Researcher: The target is a winged helix-turn-helix transcriptional regulator from an unclassified Escherichia: MNTELNFDDETGVLMFGKKSTRLSPKEAALFSSLMHKQQSDSILPRNELAQSVWGERWEVISNNNIQQLILQLRRKIDAVGGPVIIENIYKRGYKMTIHAQGAGNAIRRNLITRFVSLILNFI

The starting design is a 65-residue minibinder: MPTLEELMAEARRLDADPRPDREEVLSLMIRLLAYVIANENADYIRLDYAFDILQGIAEKVEANQ

The predicted pose of the binder on its target:
Amino acid sequence: MNTELNFDDETGVLMFGKKSTRLSPKEAALFSSLMHKQQSDSILPRNELAQSVWGERWEVISNNNIQQLILQLRRKIDAVGGPVIIENIYKRGYKMTIHAQGAGNAIRRNLITRFVSLILNFI
Amino acid sequence: MPTLEELMAEARRLDADPRPDREEVLSLMIRLLAYVIANENADYIRLDYAFDILQGIAEKVEANQ
């Protein structure tokens, strides 16, 4: 049985199967930008992310603000059970990938790979 | 074995430090990796958040060099 992730940009409602949640305006802007980049399997650079969400104030937006917004969005996606990974790519930005249902081990393996890469780049 | 909450508290402390110690940061990275490997049913949303914090800390350490 196939279930698709659906997002209504007019209402900010994210749906997967029988579950839905409403994204805040900032969460919706972030999700839309990530989805646009996902269509071409591309990374959303930090500056472009900030511009998309905060507009003209983008230059004064801290990493903490971005990290908090990403956390909030990840929680909303998880609340509907969406098969989505949002990766922080070191020195590049954020990338969203949509996986088939039942990809739970992929999230863990992806996280392990990202920690290993971070350590290797930091040594 | 430290809990995820203890590791998260360390991450937030290092994030608040304007000049975090490089060896402390590396030690935390390794311990978080070990935590992910050891805990198959861990809270991956919180671990993703911890990873984001650590990336910011690593960037700060490199900028301070």

Where do they meet?

Modeller: The binder's helix 2 lies against a hydrophobic stretch of the target, from I112 to F122. Helix 3 reaches a more polar surface, including the target's Q67, R74, R75 and N88. The structures and all changes in binding are computed, not measured.

Researcher: What does R46E do in the binder's helix 3?

Modeller: Predicted affinity rises. The arginine only grazes the target's R75, whereas glutamate forms a salt bridge with it, as the binder's D43 now does too. Replacing a like charge with an opposite one probably explains the gain. This mutant becomes the baseline.

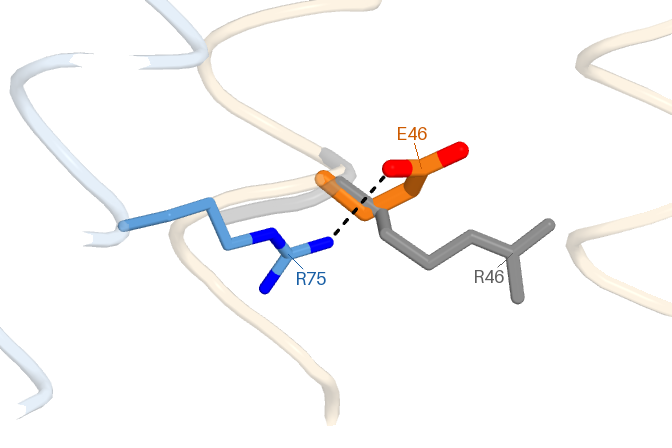
R46E beside the target's R75, with the old side chain gray, the new one orange and target residues blue. Dashes in these pictures mark polar contacts in a single prediction; the text follows the consensus of the predictions, so the two can differ.

Researcher: And D43N, in the loop before that helix?

Modeller: It is predicted to be harmless, with no gain either. Neutral asparagine gives up the salt bridge to the target's R75, suggesting that this bridge is dispensable. The baseline stays.

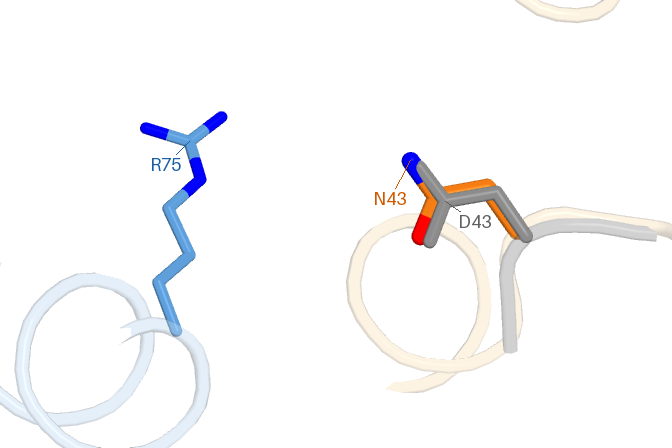
D43N with the target's R75.

Researcher: How about M29L+L47E, in helices 2 and 3?

Modeller: Predicted affinity holds about level. Leucine keeps methionine's contacts with the target's L118, I119 and F122 and adds F115. Glutamate trades a hydrophobic contact with the target's L111 for a salt bridge to R108. Their separate effects are unknown, and neither is kept.

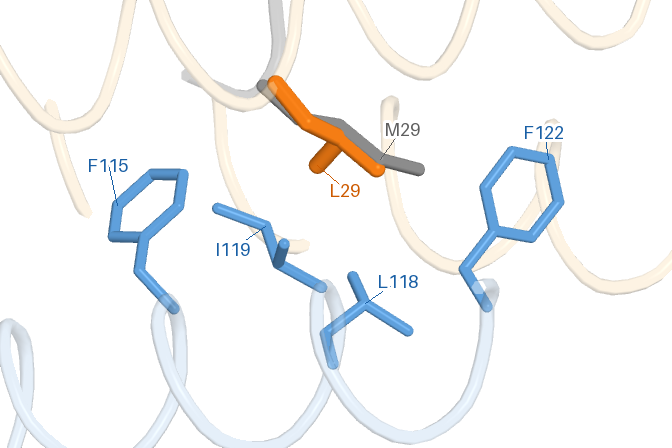
M29L with the target's F115, L118, I119 and F122.

Researcher: What happens with E40T, in the loop?

Modeller: The calculation is indifferent. Glutamate rests against the target's R108, while the shorter threonine hardly reaches it, so that contact seems to contribute little.

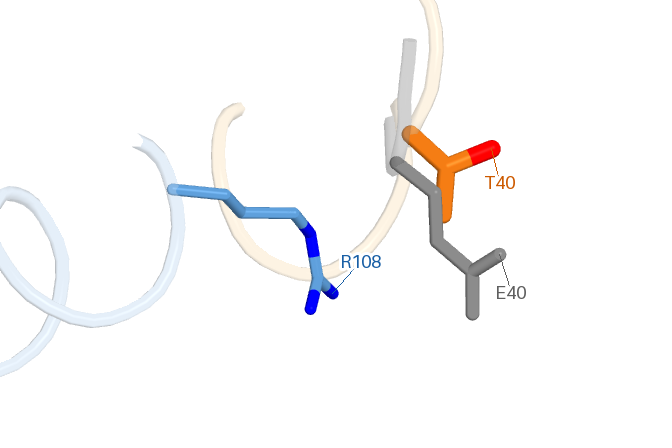
E40T with the target's R108.

Researcher: Does I30G in helix 2 matter?

Modeller: Predicted affinity is much the same. Both residues only skim the target's I119. Glycine generally weakens helices, but no cost shows at this edge of the interface.

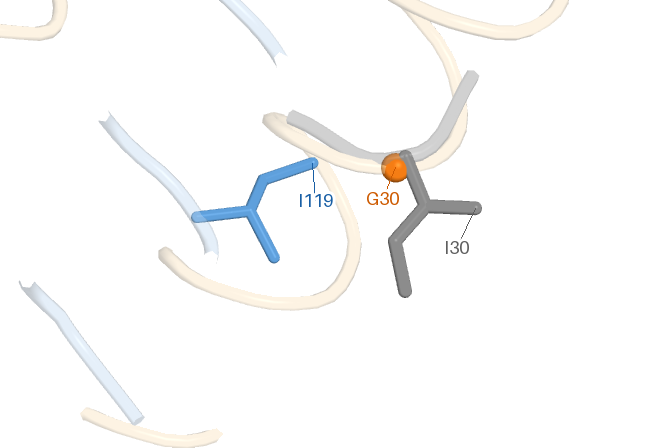
I30G with the target's I119.

Researcher: What about L32R+F51Y, in helices 2 and 3?

Modeller: The pair is neither favored nor disfavored by the calculation. Arginine still lies against the target's F115, plausibly through its hydrocarbon stem. Tyrosine retains phenylalanine's contacts with the target's N88, R114, F115 and L118. The baseline stands.

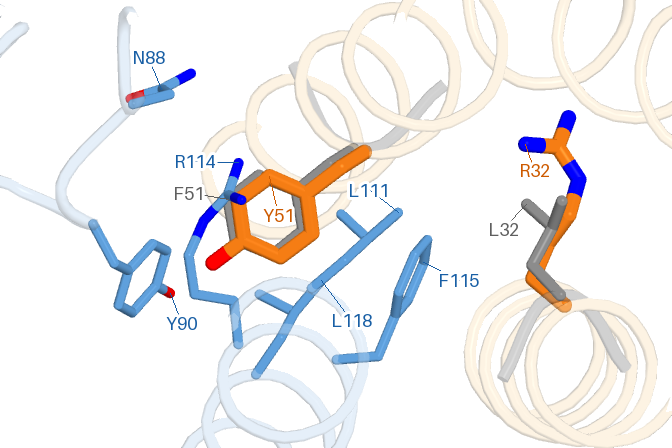
L32R+F51Y with the target's N88, Y90, L111, R114, F115 and L118.

Researcher: And D43E, which lengthens the loop's acid?

Modeller: Predicted affinity scarcely moves. Despite keeping the charge, glutamate loses the salt bridge to the target's R75. As with asparagine, the complex appears to manage without it.

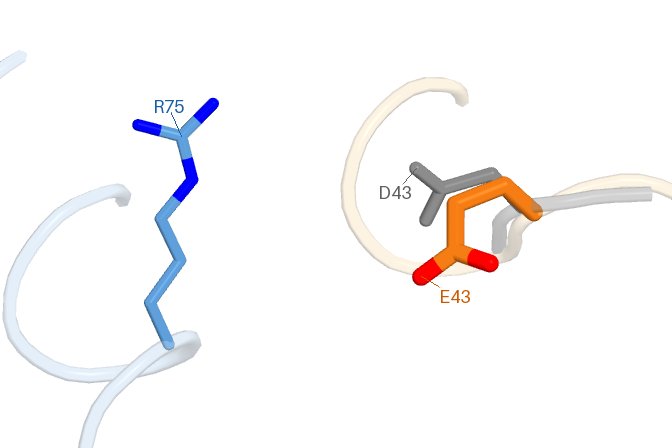
D43E with the target's R75.

Researcher: How does E40A fare?

Modeller: It is predicted to be harmless. Alanine, like threonine, gives up most of the contact with the target's R108, again suggesting that this loop position needs neither length nor charge.

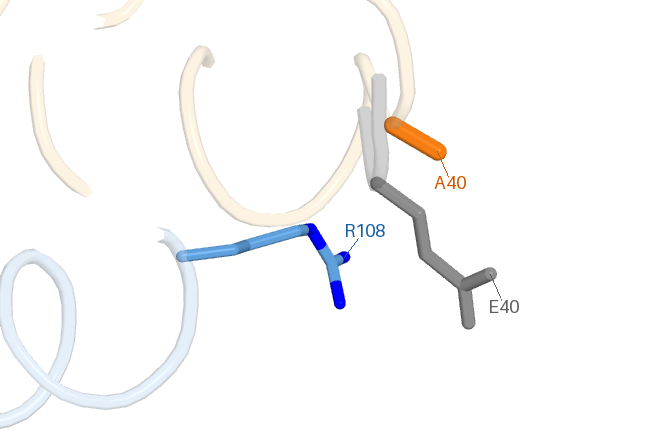
E40A with the target's R108.

Researcher: What does M29F do in helix 2?

Modeller: It leaves predicted affinity about where it is. The ring meets the target's L118, I119 and F122, just as methionine does. Nearby, the binder's L54 gains contact with the target's L118, while L32 loses F115. This patch seems to accept several hydrophobic shapes.

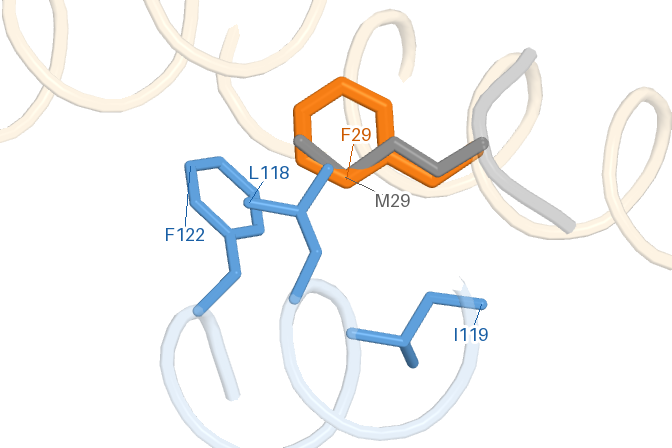
M29F with the target's L118, I119 and F122.

Researcher: And Q55E in helix 3?

Modeller: The calculation shows no real preference. Glutamate keeps the hydrogen bond to the target's N88 and the contact with Y90, but bonds to the backbone of K91 instead of Y90. The baseline still carries only R46E.

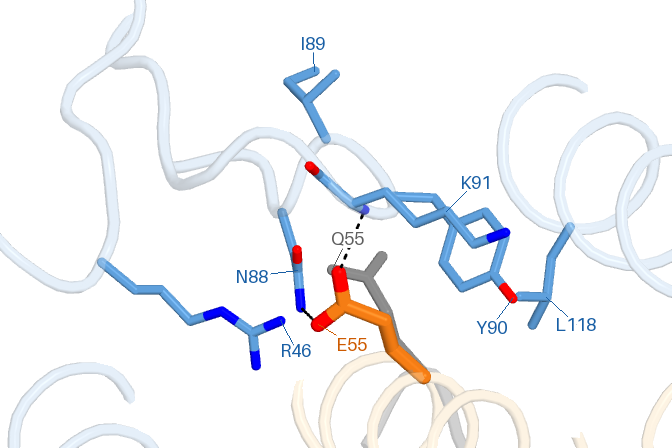
Q55E with the target's R46, N88, I89, Y90, K91 and L118.

Researcher: What comes of D48Y in the same helix?

Modeller: Predicted affinity is far higher. Aspartate forms salt bridges with the target's R74 and R114. Tyrosine gives those up, but stays against R74, reaches L111 and hydrogen-bonds to N110. The binder's D52 also loses its hydrogen bond to the target's N88. The ring probably buries enough surface to outweigh these losses, with its hydroxyl finding a polar partner. The baseline is now R46E+D48Y.

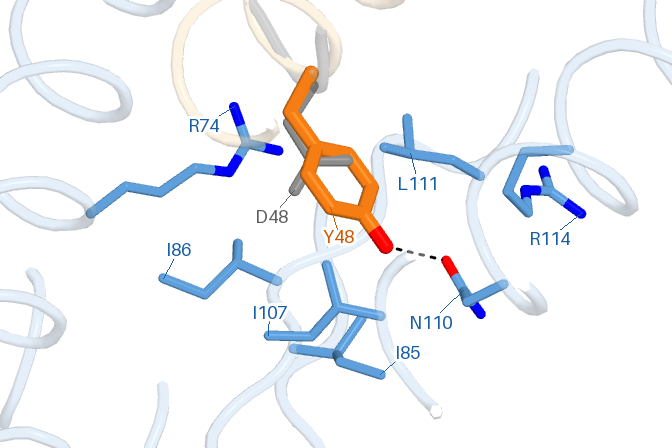
D48Y with the target's R74, I85, I86, I107, N110, L111 and R114.

Researcher: How about E24A in helix 2?

Modeller: Predicted affinity is essentially unchanged. Neither side chain makes lasting contact with the target, so there is little to gain or lose.

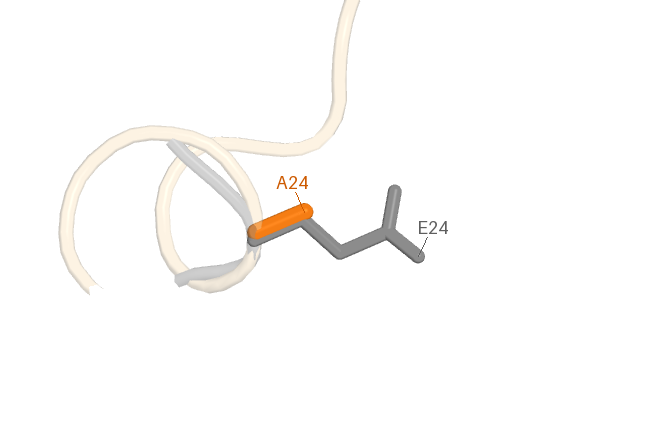
E24A, with no target residue near enough to draw.

Researcher: And Y44E, at the start of helix 3?

Modeller: It is predicted to be neutral. Tyrosine touches the target's I107 and L111, while glutamate keeps only I107. A ring seems unnecessary here, and the swap is not retained.

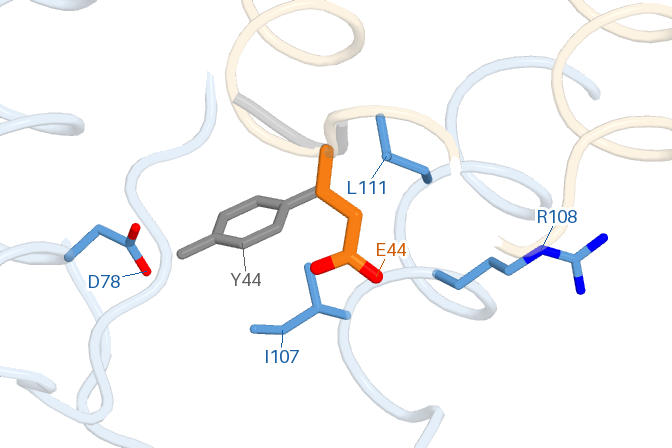
Y44E with the target's D78, I107, R108 and L111.

Researcher: What does L47V do?

Modeller: It is predicted neither to stabilize nor to destabilize the complex. Valine preserves leucine's contact with the target's L111 and adds F115, while the binder's D43 regains its salt bridge to R75. Extra contacts evidently need not raise predicted affinity, and the baseline stays.

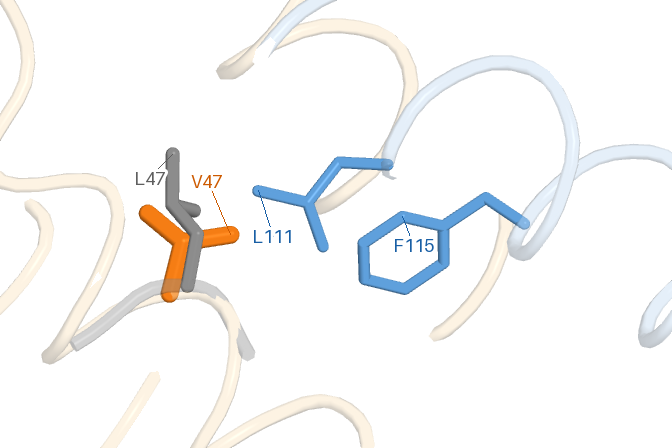
L47V with the target's L111 and F115.

Researcher: What about D52T, midway along helix 3?

Modeller: It is strongly disfavored by the calculation. Aspartate forms a salt bridge with the target's R74, and its backbone hydrogen-bonds to Q67. Threonine merely touches Q67. The binder's I45 also loses contact with the target's R74 and R75, and Y49 with Q67. The acid probably anchors this stretch of helix, perhaps especially now that position 48 no longer balances R74's charge. D52 stays.

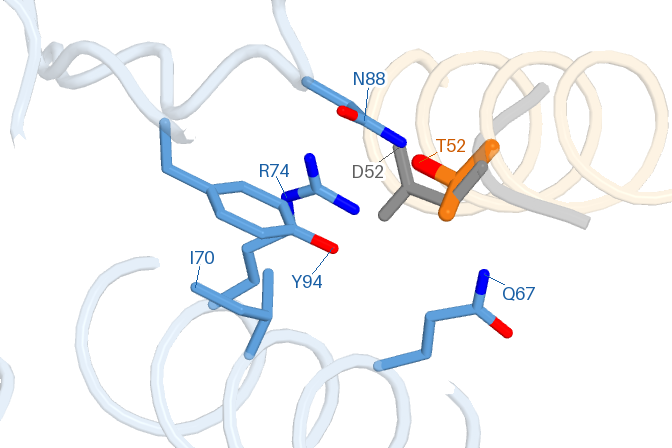
D52T with the target's Q67, I70, R74, N88 and Y94.

Researcher: And Y44K+F51N, both in helix 3?

Modeller: Together they are predicted to stabilize the complex. Lysine keeps the contact with the target's I107 but loses L111. Asparagine keeps F115 but loses R114 and L118. Elsewhere, the binder's D52 meets the target's Y94, A58 meets Y90 and Q55 hydrogen-bonds to Y90's backbone, while E59 lets go of K91. The swapped residues' own contacts don't explain the gain, though the helix may settle differently with less bulk. Neither swap can be credited alone, and both join the baseline.

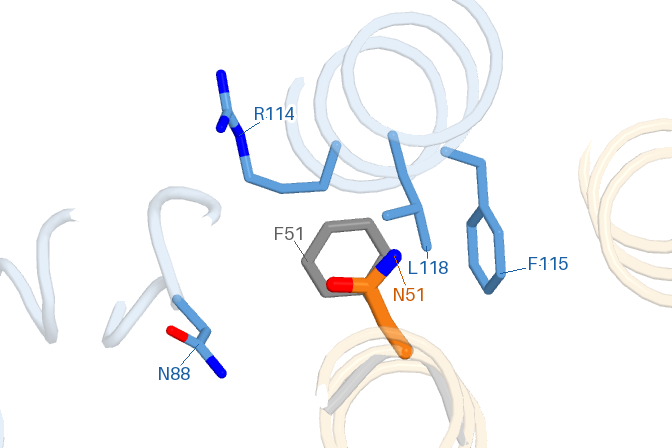
F51N with the target's N88, R114, F115 and L118.

Researcher: Which design comes out best overall?

Modeller: The one carrying Y44K+R46E+D48Y+F51N, with a confidently modelled interface and far higher predicted affinity than the start: MPTLEELMAEARRLDADPRPDREEVLSLMIRLLAYVIANENADKIELYYANDILQGIAEKVEANQ

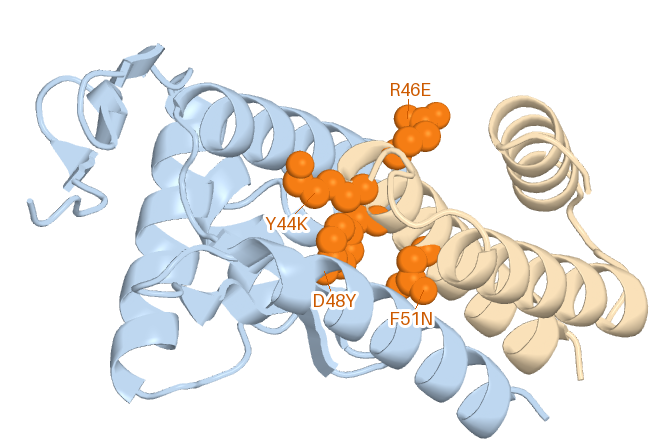
The final complex, with the target pale blue, the binder pale orange and side chains that differ from the start as orange spheres.

Researcher: So what does this target want from a binder?

Modeller: The predictions favor tyrosine at binder position 48, lying against the target's R74 and L111 and bonding to N110, together with aspartate at 52 to pair with R74. At 46, near the target's R75, they prefer glutamate to arginine. Lysine at 44 and asparagine at 51 are favored as a pair.

The modelled hydrophobic core sets the binder's V25, L26, M29, L32, L33 and V36 against the target's I112 to F122 stretch, though most of these positions go untested. Further along, the binder's Q55 hydrogen-bonds to the target's N88 and Y90, and glutamate serves about as well. Binder positions 24, 30, 40 and 43 tolerate the swaps tried.

The predictions argue against replacing D52 with threonine, placing a positive charge at 46, or assuming every salt bridge is worth keeping: the one at 52 appears essential, while those at 48 are better traded for a ring.